# A nanobody at the helical face of HptB

The target is the histidine phosphotransfer protein HptB from Marinagarivorans.

Target sequence: MESVNLGVLAELKELLAEGFEVLVERFILDGQARIDKMQEALSAGSAEVLYAEAHGLKGSSRNVGANLLADYCGQLEAMGHAQNLAGAEPIFSAVVKEFSAVCQALQDFSVA

Starting nanobody, numbered sequentially rather than by an antibody scheme: EVQLVESGGGLVQAGGSLRLSCVASGITSISSWMAWYRQPPGNERDWVATIGKGYIVYADSVKGRFTVSRDNAKNTLYLQMNSLEPEDTATYYCWDLRRKIWGQGTLVTVSS

Modelled complex:
């Protein structure tokens, strides 16, 4: 599965022109902040914070065509909603790995 | 201008160790989000690890053998590589996700 839907990116780049790079930069900055807060939430046992941050990154991921990342975020979101964080660590690790892959794909697409 | 320079690569026999450095210049402190990637000969870049704010996540293939650390006073990110295997042979890159800059890479060759 591709980390990012290239068709979505092509449509966004055509629509936004120079604004596409701003979208990519905002996605990266906002995503980093949300993931940091997810880790803090896991360490503190805060299901409410995990829910909110995972929900936010899920939406941002879908907007850039990052469906696998959105799926991992949706799993953390569901765990936060259920107030049951058992087993969240491997899913959080998958989010970090997939977010890194998404950022690389976005950067590569911007250069191409 | 921000630049990343990797060093510490070389030829090592299987089972050996190497410590890679990634020195950042042109900034007062390295980004809180940094990553290590590697590119085996003739292959795509593979994710190795990401260091975020207060945590580190590793690829399964290096977990337990590689350790990321940083020295903010020296603007340096480290990768300690132990129990090296021939499949660890690659050019290793550090990546500043926020600034979207890669280092030039340092070659690690692990002989059997």
């Amino acid at each position: 599965m591709e980390s990012v839907n290239l068709g979505v990116l092509a449509e966004l780049k055509e629509l936004l022109a120079e604004g596409f790079e701003v979208l990519v930069e905002r996605f990266i900055l906002d995503g980093q902040a949300r993931i940091d807060k997810m880790q803090e939430a896991l360490s503190a046992g805060s299901a409410e914070v995990l829910y909110a941050e995972a929900h936010g990154l899920k939406g941002s991921s879908r907007n850039v065509g990052a469906n696998l990342l959105a799926d991992y975020c949706g799993q953390l979101e569901a765990m936060g909603h259920a107030q049951n964080l058992a087993g969240a660590e491997p899913i959080f690790s998958a989010v970090v790995k997939e977010f890194s892959a998404v950022c690389q794909a976005l950067q590569d697409f911007s250069v191409a | 201008e921000v630049q990343l320079v990797e060093s510490g690569g070389g030829l090592v026999q299987a089972g050996g160790s190497l410590r890679l450095s990634c020195v950042a210049s042109g900034i007062t402190s390295i980004s809180s989000w940094m990553a290590w990637y590697r590119q085996p000969p003739g292959n795509e870049r593979d994710w190795v690890a990401t260091i975020g704010k207060g945590y580190i996540v590793y690829a399964d293939s290096v977990k337990g053998r590689f350790t990321v650390s940083r020295d903010n006073a020296k603007n340096t990110l480290y990768l300690q590589m132990n129990s090296l295997e021939p499949e660890d042979t690659a050019t290793y890159y550090c990546w500043d996700l926020r600034r979207k800059i890669w280092g030039q890479g340092t070659l690690v060759t692990v002989s059997s």

Every structure and every effect on binding described here is a computed prediction, not a measurement.

## CDR2 and CDR3 against the helices

What does V57P do in the binder's CDR2 loop? The modelled interaction gets much weaker. Proline still touches target Ser93 and Val96, as valine does, but the backbone of binder Lys53 loses its hydrogen bond to target Asp36. Proline restricts the main chain and lacks an amide hydrogen, so it may distort the loop. The starting design remains the parent sequence, the best so far, on which the next change is made.

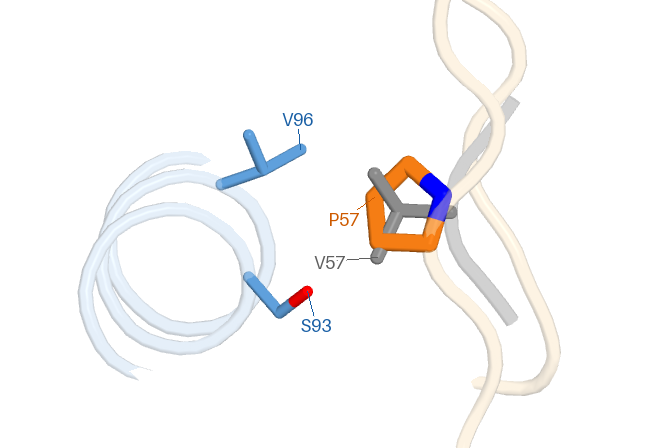
V57P beside target Ser93 and Val96, with the old side chain gray, the new one orange and target residues blue. Each close-up shows one of several predicted models, with close polar atoms joined by dashes; only those that persist from model to model count as bonds in the text.

How does R98Y fare in CDR3? It is expected to make little difference, and is not kept. Arginine and tyrosine both lie against target Leu29, which suggests that either a long stem or a ring can cover this leucine and that the positive charge is dispensable.

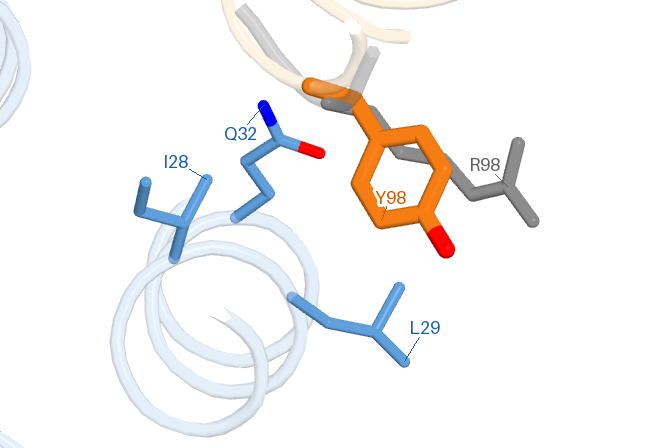
R98Y with target Ile28, Leu29 and Gln32.

What about a larger ring in CDR2, Y55W? The modelled interaction stays about as strong, so the parent sequence stands. Like tyrosine, tryptophan hydrogen-bonds to target Asp36 and touches Gln39 and Phe92, but its packing shifts from Asp36 to Val96. Gains and losses elsewhere may cancel: binder Tyr37 acquires a hydrogen bond to target Gln104, while binder Thr50 and Trp95 lose theirs to target Ser100 and Gln107.

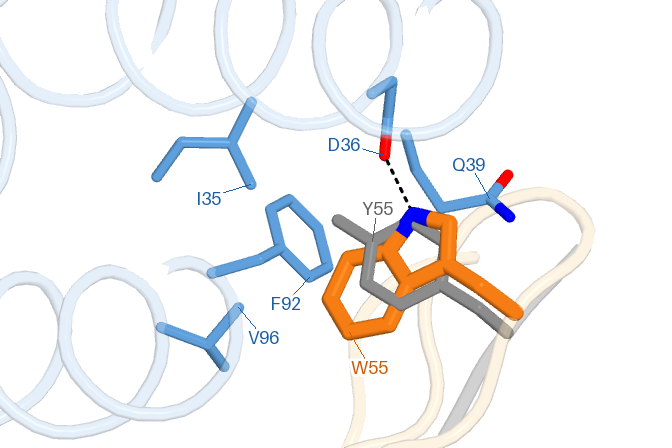
Y55W among target Ile35, Asp36, Gln39, Phe92 and Val96.

And if those changes are combined with another, as Y55W + R98Y + K100R? This variant is expected to be a stronger binder, and becomes the parent sequence. Binder Trp55 makes the same contacts as in the previous round, Tyr98 now hydrogen-bonds to target Glu25, and Arg100 retains the lysine's contacts with target Ile28 and Gln107. Binder Tyr37 bonds to target Ser100 and Gln104, while the same bonds from binder Thr50 and Trp95 disappear. K100R has not been tried alone, so the gain could belong to it or to the combination.

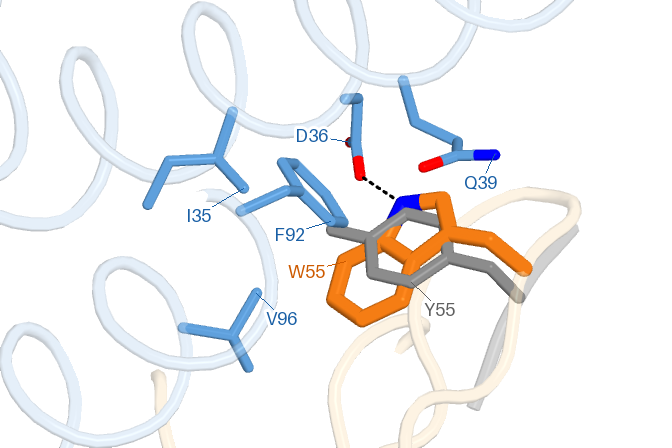
The Y55W part of the combination, with target Ile35, Asp36, Gln39, Phe92 and Val96.

## Around target Asp36 and Val96

What follows from shortening a CDR2 side chain with K53S? The change is expected to hurt, and the lysine stays. Binder Lys53 rests against target Asp36 and bonds to it through the backbone. Serine offers a hydrogen bond of its own but gives up that arrangement. Removing a positive charge beside an acidic residue may add to the cost.

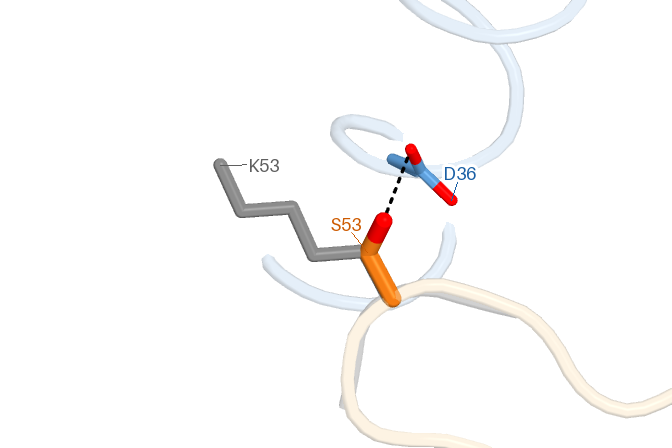
K53S next to target Asp36.

Where does W33Q + W55F + Y98R lead? The modelled interaction gets weaker, and the set is dropped. Binder Gln33 hydrogen-bonds to target Asp36 and the backbone of Gln32, but leaves target Ile35 and Phe99. Binder Phe55 has no side-chain donor for Asp36, Arg98 lacks the tyrosine's bond to target Glu25, and the binder's Lys53 backbone bond also goes. This round cannot say which change is responsible.

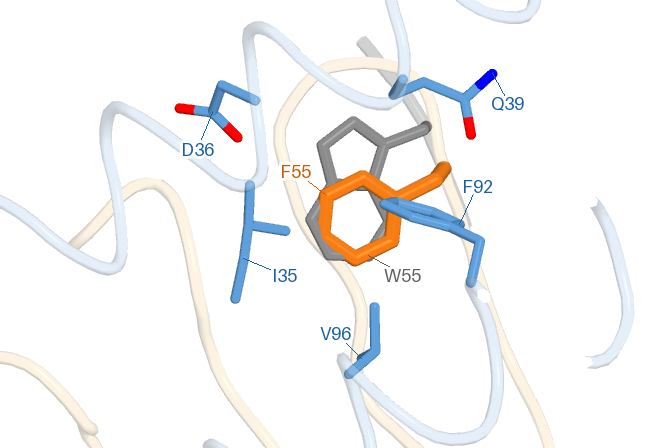
The W55F part of the set, with target Ile35, Asp36, Gln39, Phe92 and Val96.

How does the interface take an added acid, T50E? The variant is expected to be a much weaker binder and is set aside. Binder Thr50 sits against target Val96, whereas the glutamate variant cannot be placed reliably, leaving no new contacts to read. A longer, charged side chain plausibly fits badly beside this hydrophobic residue, where it would have to shed water.

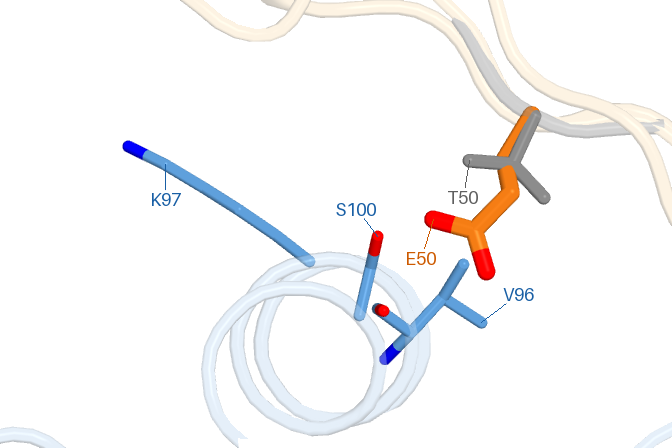
T50E laid onto the parent's pose, near target Val96, Lys97 and Ser100.

## CDR3 and its neighbours

What happens when Y98F removes a hydroxyl group? The modelled interaction gets stronger, and Phe98 joins the parent sequence. The hydrogen bond to target Glu25 is gone, but the ring now covers target Ile28 as well as Leu29. Binder Trp95 and Arg100 both reach target Cys103, although Arg100 loses its backbone bond to target Gln107 and binder Leu97 leaves target Gln32. The added nonpolar contact seems to outweigh hydrogen bonds for which water can compete.

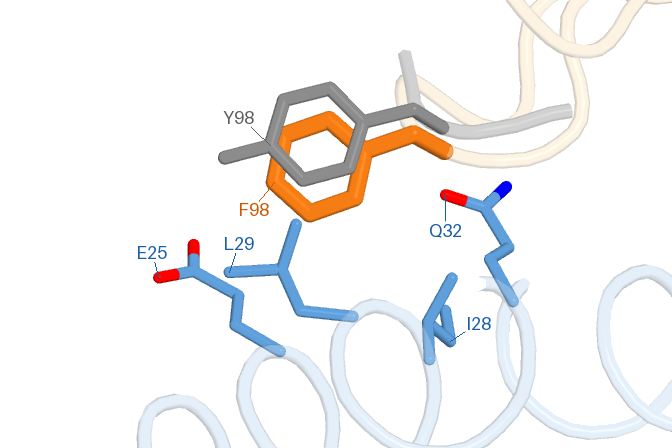
Y98F with target Glu25, Ile28, Leu29 and Gln32.

What comes of changing CDR2 and CDR3 together, with G52R + F98W + R100S? This is expected to hurt badly, and none of it is kept. In the parent sequence, Gly52 only grazes target Asp36, Phe98 covers target Ile28 and Leu29, and Arg100 forms a salt bridge with target Glu21 while lying along Ile28, Cys103 and Gln107. The variant has no dependable placement. Crowding from the larger side chains and loss of the salt bridge are both possible causes.

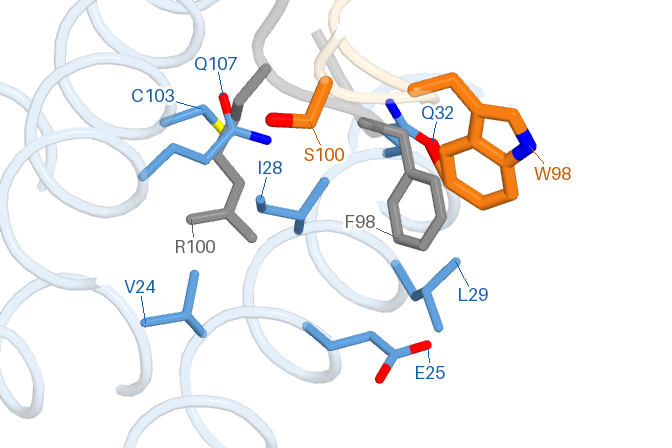
R100S and F98W with target Val24, Glu25, Ile28, Leu29, Gln32, Cys103 and Gln107.

What if a CDR3 side chain is removed altogether, as in L97G? The modelled interaction gets much weaker, so the leucine stays. Binder Leu97 rests on target Ser100, while glycine instead makes a backbone hydrogen bond to target Gln32. Nearby, binder Tyr37 and Trp95 lose their bonds to the Ser100 side chain and find other partners, and Tyr37 also releases target Gln104. Leucine probably fills space and steadies the loop in a way flexible glycine cannot.

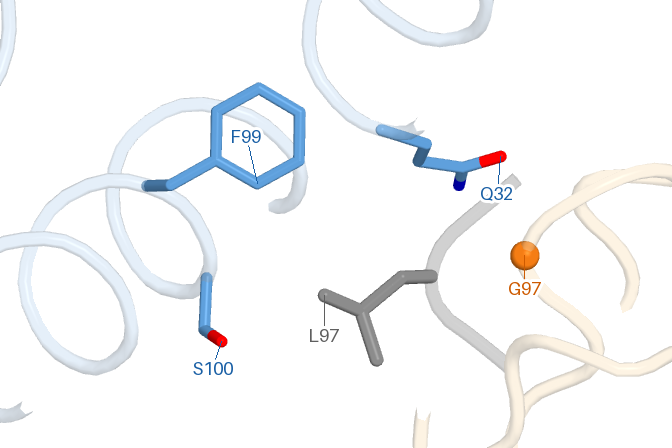
L97G with target Gln32, Phe99 and Ser100.

## CDR1 and the middle of the interface

What does W33Q do by itself in CDR1? It is expected to help, and enters the parent sequence. Binder Trp33 touches target Gln32, Ile35, Asp36 and Phe99 and hydrogen-bonds to Asp36. Glutamine covers less, but keeps the Asp36 bond and adds one to the backbone of Gln32, while binder Trp55 comes into contact with Ile35. A slimmer polar residue may let the neighbouring ring settle. The earlier setback with W33Q therefore probably arises from its companion changes or the different background.

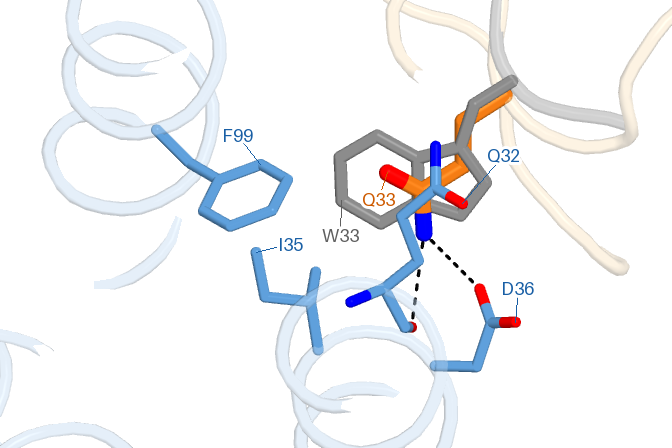
W33Q with target Gln32, Ile35, Asp36 and Phe99.

Does the extra carbon of V57I matter? The modelled interaction is essentially unchanged, and valine remains. Both side chains touch target Phe92, Ser93 and Val96. Unlike proline, isoleucine preserves valine's branched shape and ordinary backbone, which may be all this position needs.

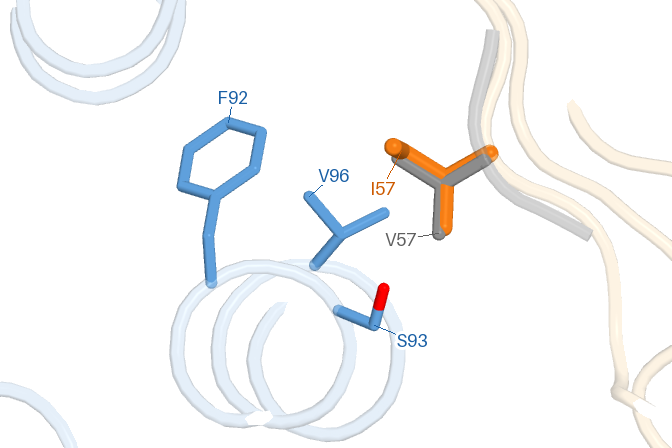
V57I against target Phe92, Ser93 and Val96.

How does a polar replacement in CDR3, L97Q, compare? It is expected to bind about as well, and is not adopted. Glutamine keeps the leucine's contacts with target Phe99 and Ser100, reaches Cys103 and hydrogen-bonds to Ser100, while binder Trp95 loses its own bond to that serine. Set beside the glycine result, this suggests that filling the space matters more than being hydrophobic.

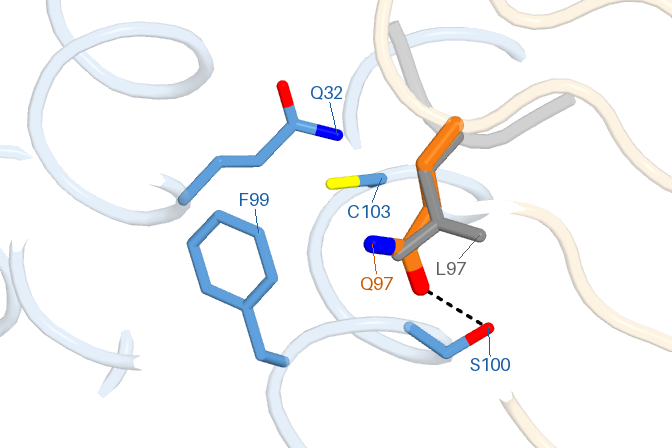
L97Q with target Gln32, Phe99, Ser100 and Cys103.

And what of Q33P in CDR1? The result is expected to be a far weaker binder, so glutamine is retained. No trustworthy bound arrangement emerges. Proline cannot donate the hydrogen bonds that binder Gln33 makes to target Asp36 and the Gln32 backbone, and it may also bend the loop.

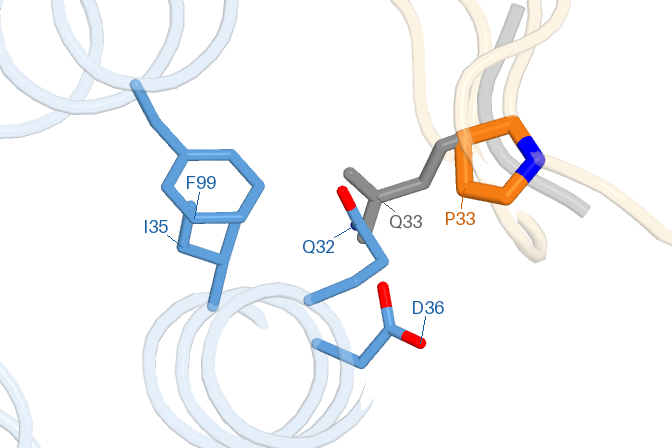
Q33P with target Gln32, Ile35, Asp36 and Phe99.

How does T50E behave now that the parent sequence carries Gln33 and Phe98? Again it is expected to hurt greatly, and is discarded. Binder Thr50 still lies against target Val96, and the variant's position is again uncertain. The repeat points to a local mismatch, though size and charge cannot be told apart.

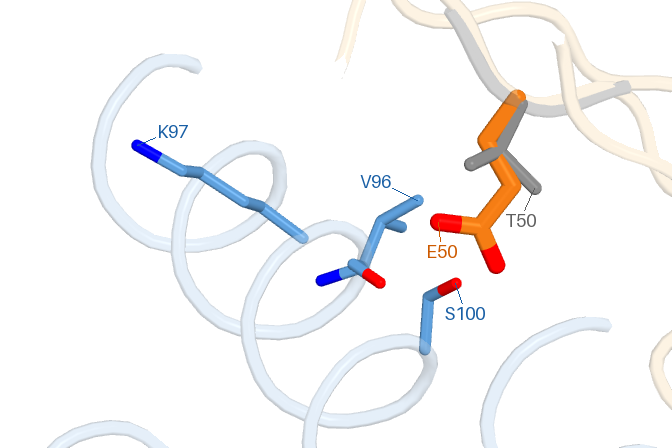
T50E overlaid on the current parent's pose, with target Val96, Lys97 and Ser100.

## The CDR2 and CDR3 flanks

What is the effect of W55L + F98K + R100K? The modelled interaction gets far weaker, and the parent sequence stands. The variant cannot be positioned with confidence, so only the old contacts offer clues. Leucine cannot reproduce the bond from binder Trp55 to target Asp36, and lysine replaces a ring lying over target Glu25, Ile28 and Leu29. Binder Lys100 keeps the charge that pairs with target Glu21, but has less reach than arginine. Any of these could contribute.

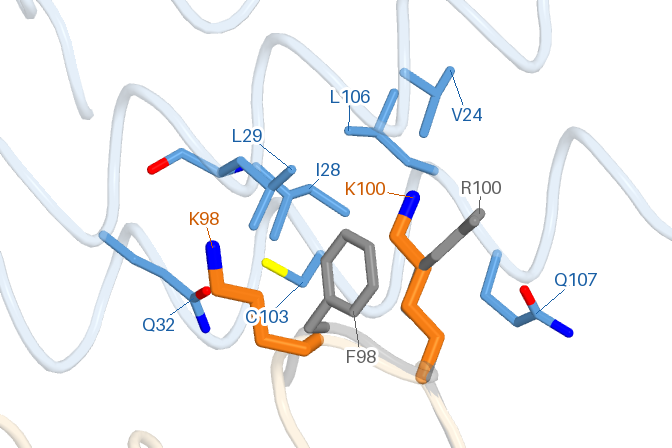
R100K and F98K laid onto the parent's pose, with target Val24, Ile28, Leu29, Gln32, Cys103, Leu106 and Gln107.

What if W55Y restores the starting residue? This is expected to be a much weaker binder, and tryptophan stays. Tyrosine touches target Ile35, Gln39, Phe92 and Val96, but misses the hydrogen bond to Asp36. The binder's Lys53 backbone lets go of Asp36 too, and its Trp95 loses the bond to target Ser100. In the starting background both rings bond to Asp36 and fare alike, so the preference seems to depend on the intervening changes, perhaps the smaller neighbour at binder position 33.

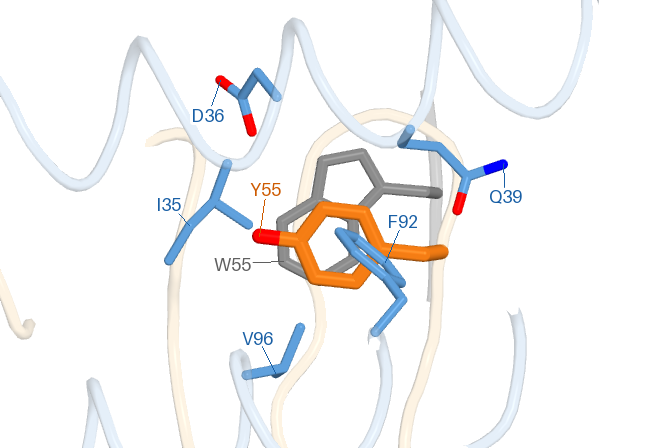
W55Y among target Ile35, Asp36, Gln39, Phe92 and Val96.

How does F98L, an aliphatic side chain in place of a ring, turn out? It is expected neither to help nor to hurt, and phenylalanine remains. Leucine loses contact with target Glu25 but still covers Ile28 and Leu29, and binder Leu97 reaches target Cys103. Nonpolar cover appears to matter more here than aromaticity.

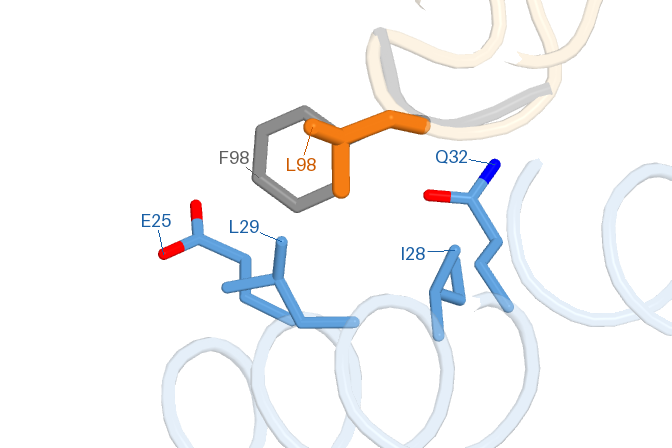
F98L with target Glu25, Ile28, Leu29 and Gln32.

What does adding a ring to CDR2 with G52Y bring? The modelled interaction gets much weaker, and glycine is kept. Where glycine merely brushes target Asp36, tyrosine bonds to it and touches Ile35, Gln39, Phe92 and Val96, largely the patch that binder Trp55 uses. Binder Gln33 abandons target Gln32 and Asp36 for the backbone of Val96, and binder Arg45 pairs with target Asp108. The nanobody appears to shift to accommodate the ring, trading away a more favorable arrangement.

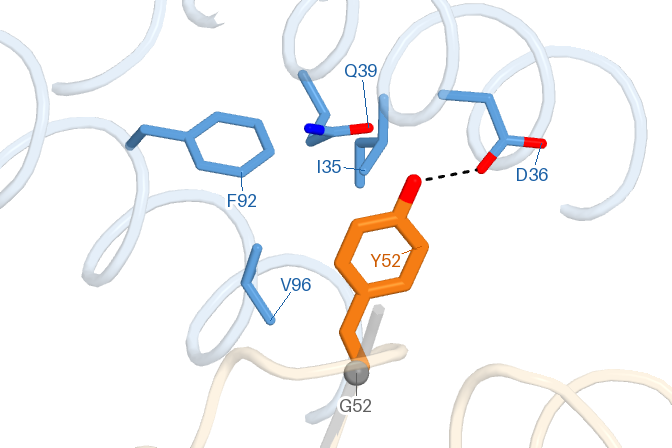
G52Y with the old binder laid onto the new pose, beside target Ile35, Asp36, Gln39, Phe92 and Val96.

## The whole interface

The best design carries W33Q + Y55W + R98F + K100R relative to the start. It is expected to be a much stronger binder than the starting nanobody, and its interface is predicted with confidence.

Final sequence: EVQLVESGGGLVQAGGSLRLSCVASGITSISSQMAWYRQPPGNERDWVATIGKGWIVYADSVKGRFTVSRDNAKNTLYLQMNSLEPEDTATYYCWDLFRRIWGQGTLVTVSS

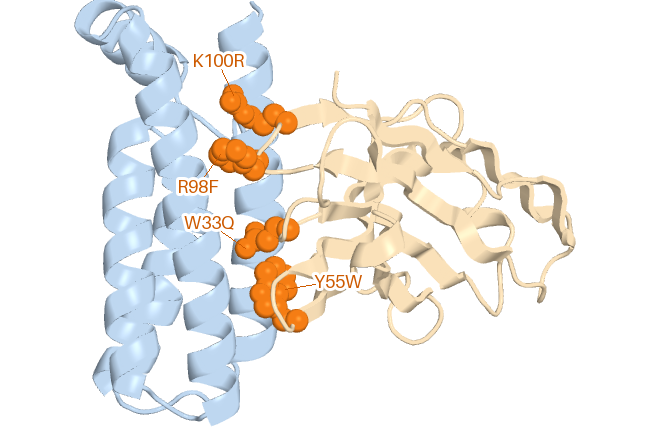
The final complex, with the target pale blue, the binder pale orange and side chains that differ from the start as orange spheres.

What, then, does HptB want from a binder? The predictions favor hydrogen bonds converging on target Asp36 from binder Gln33, Trp55 and the backbone of Lys53, with Trp55 also covering target Ile35, Gln39 and Val96. Each round that loses the Lys53 backbone bond has a weaker modelled interaction, although that does not prove cause.

In CDR3, they favor a nonpolar residue at binder position 98, phenylalanine or leucine, over target Ile28 and Leu29, and a space-filling one at binder position 97, leucine or glutamine. Binder Arg100 spans target Glu21 and Gln107, though its separate contribution is untested. The binder's Tyr37, Trp47, Trp95 and Trp102, never varied, line the target helix from Lys97 to Gln104.

In CDR2, the predictions favor threonine at 50, glycine at 52 and valine or isoleucine at 57. Across the binder, they argue against proline at 33 or 57, glutamate at 50, bulk at 52, serine at 53 and glycine at 97, and against tyrosine at 55 once the other final changes are in place.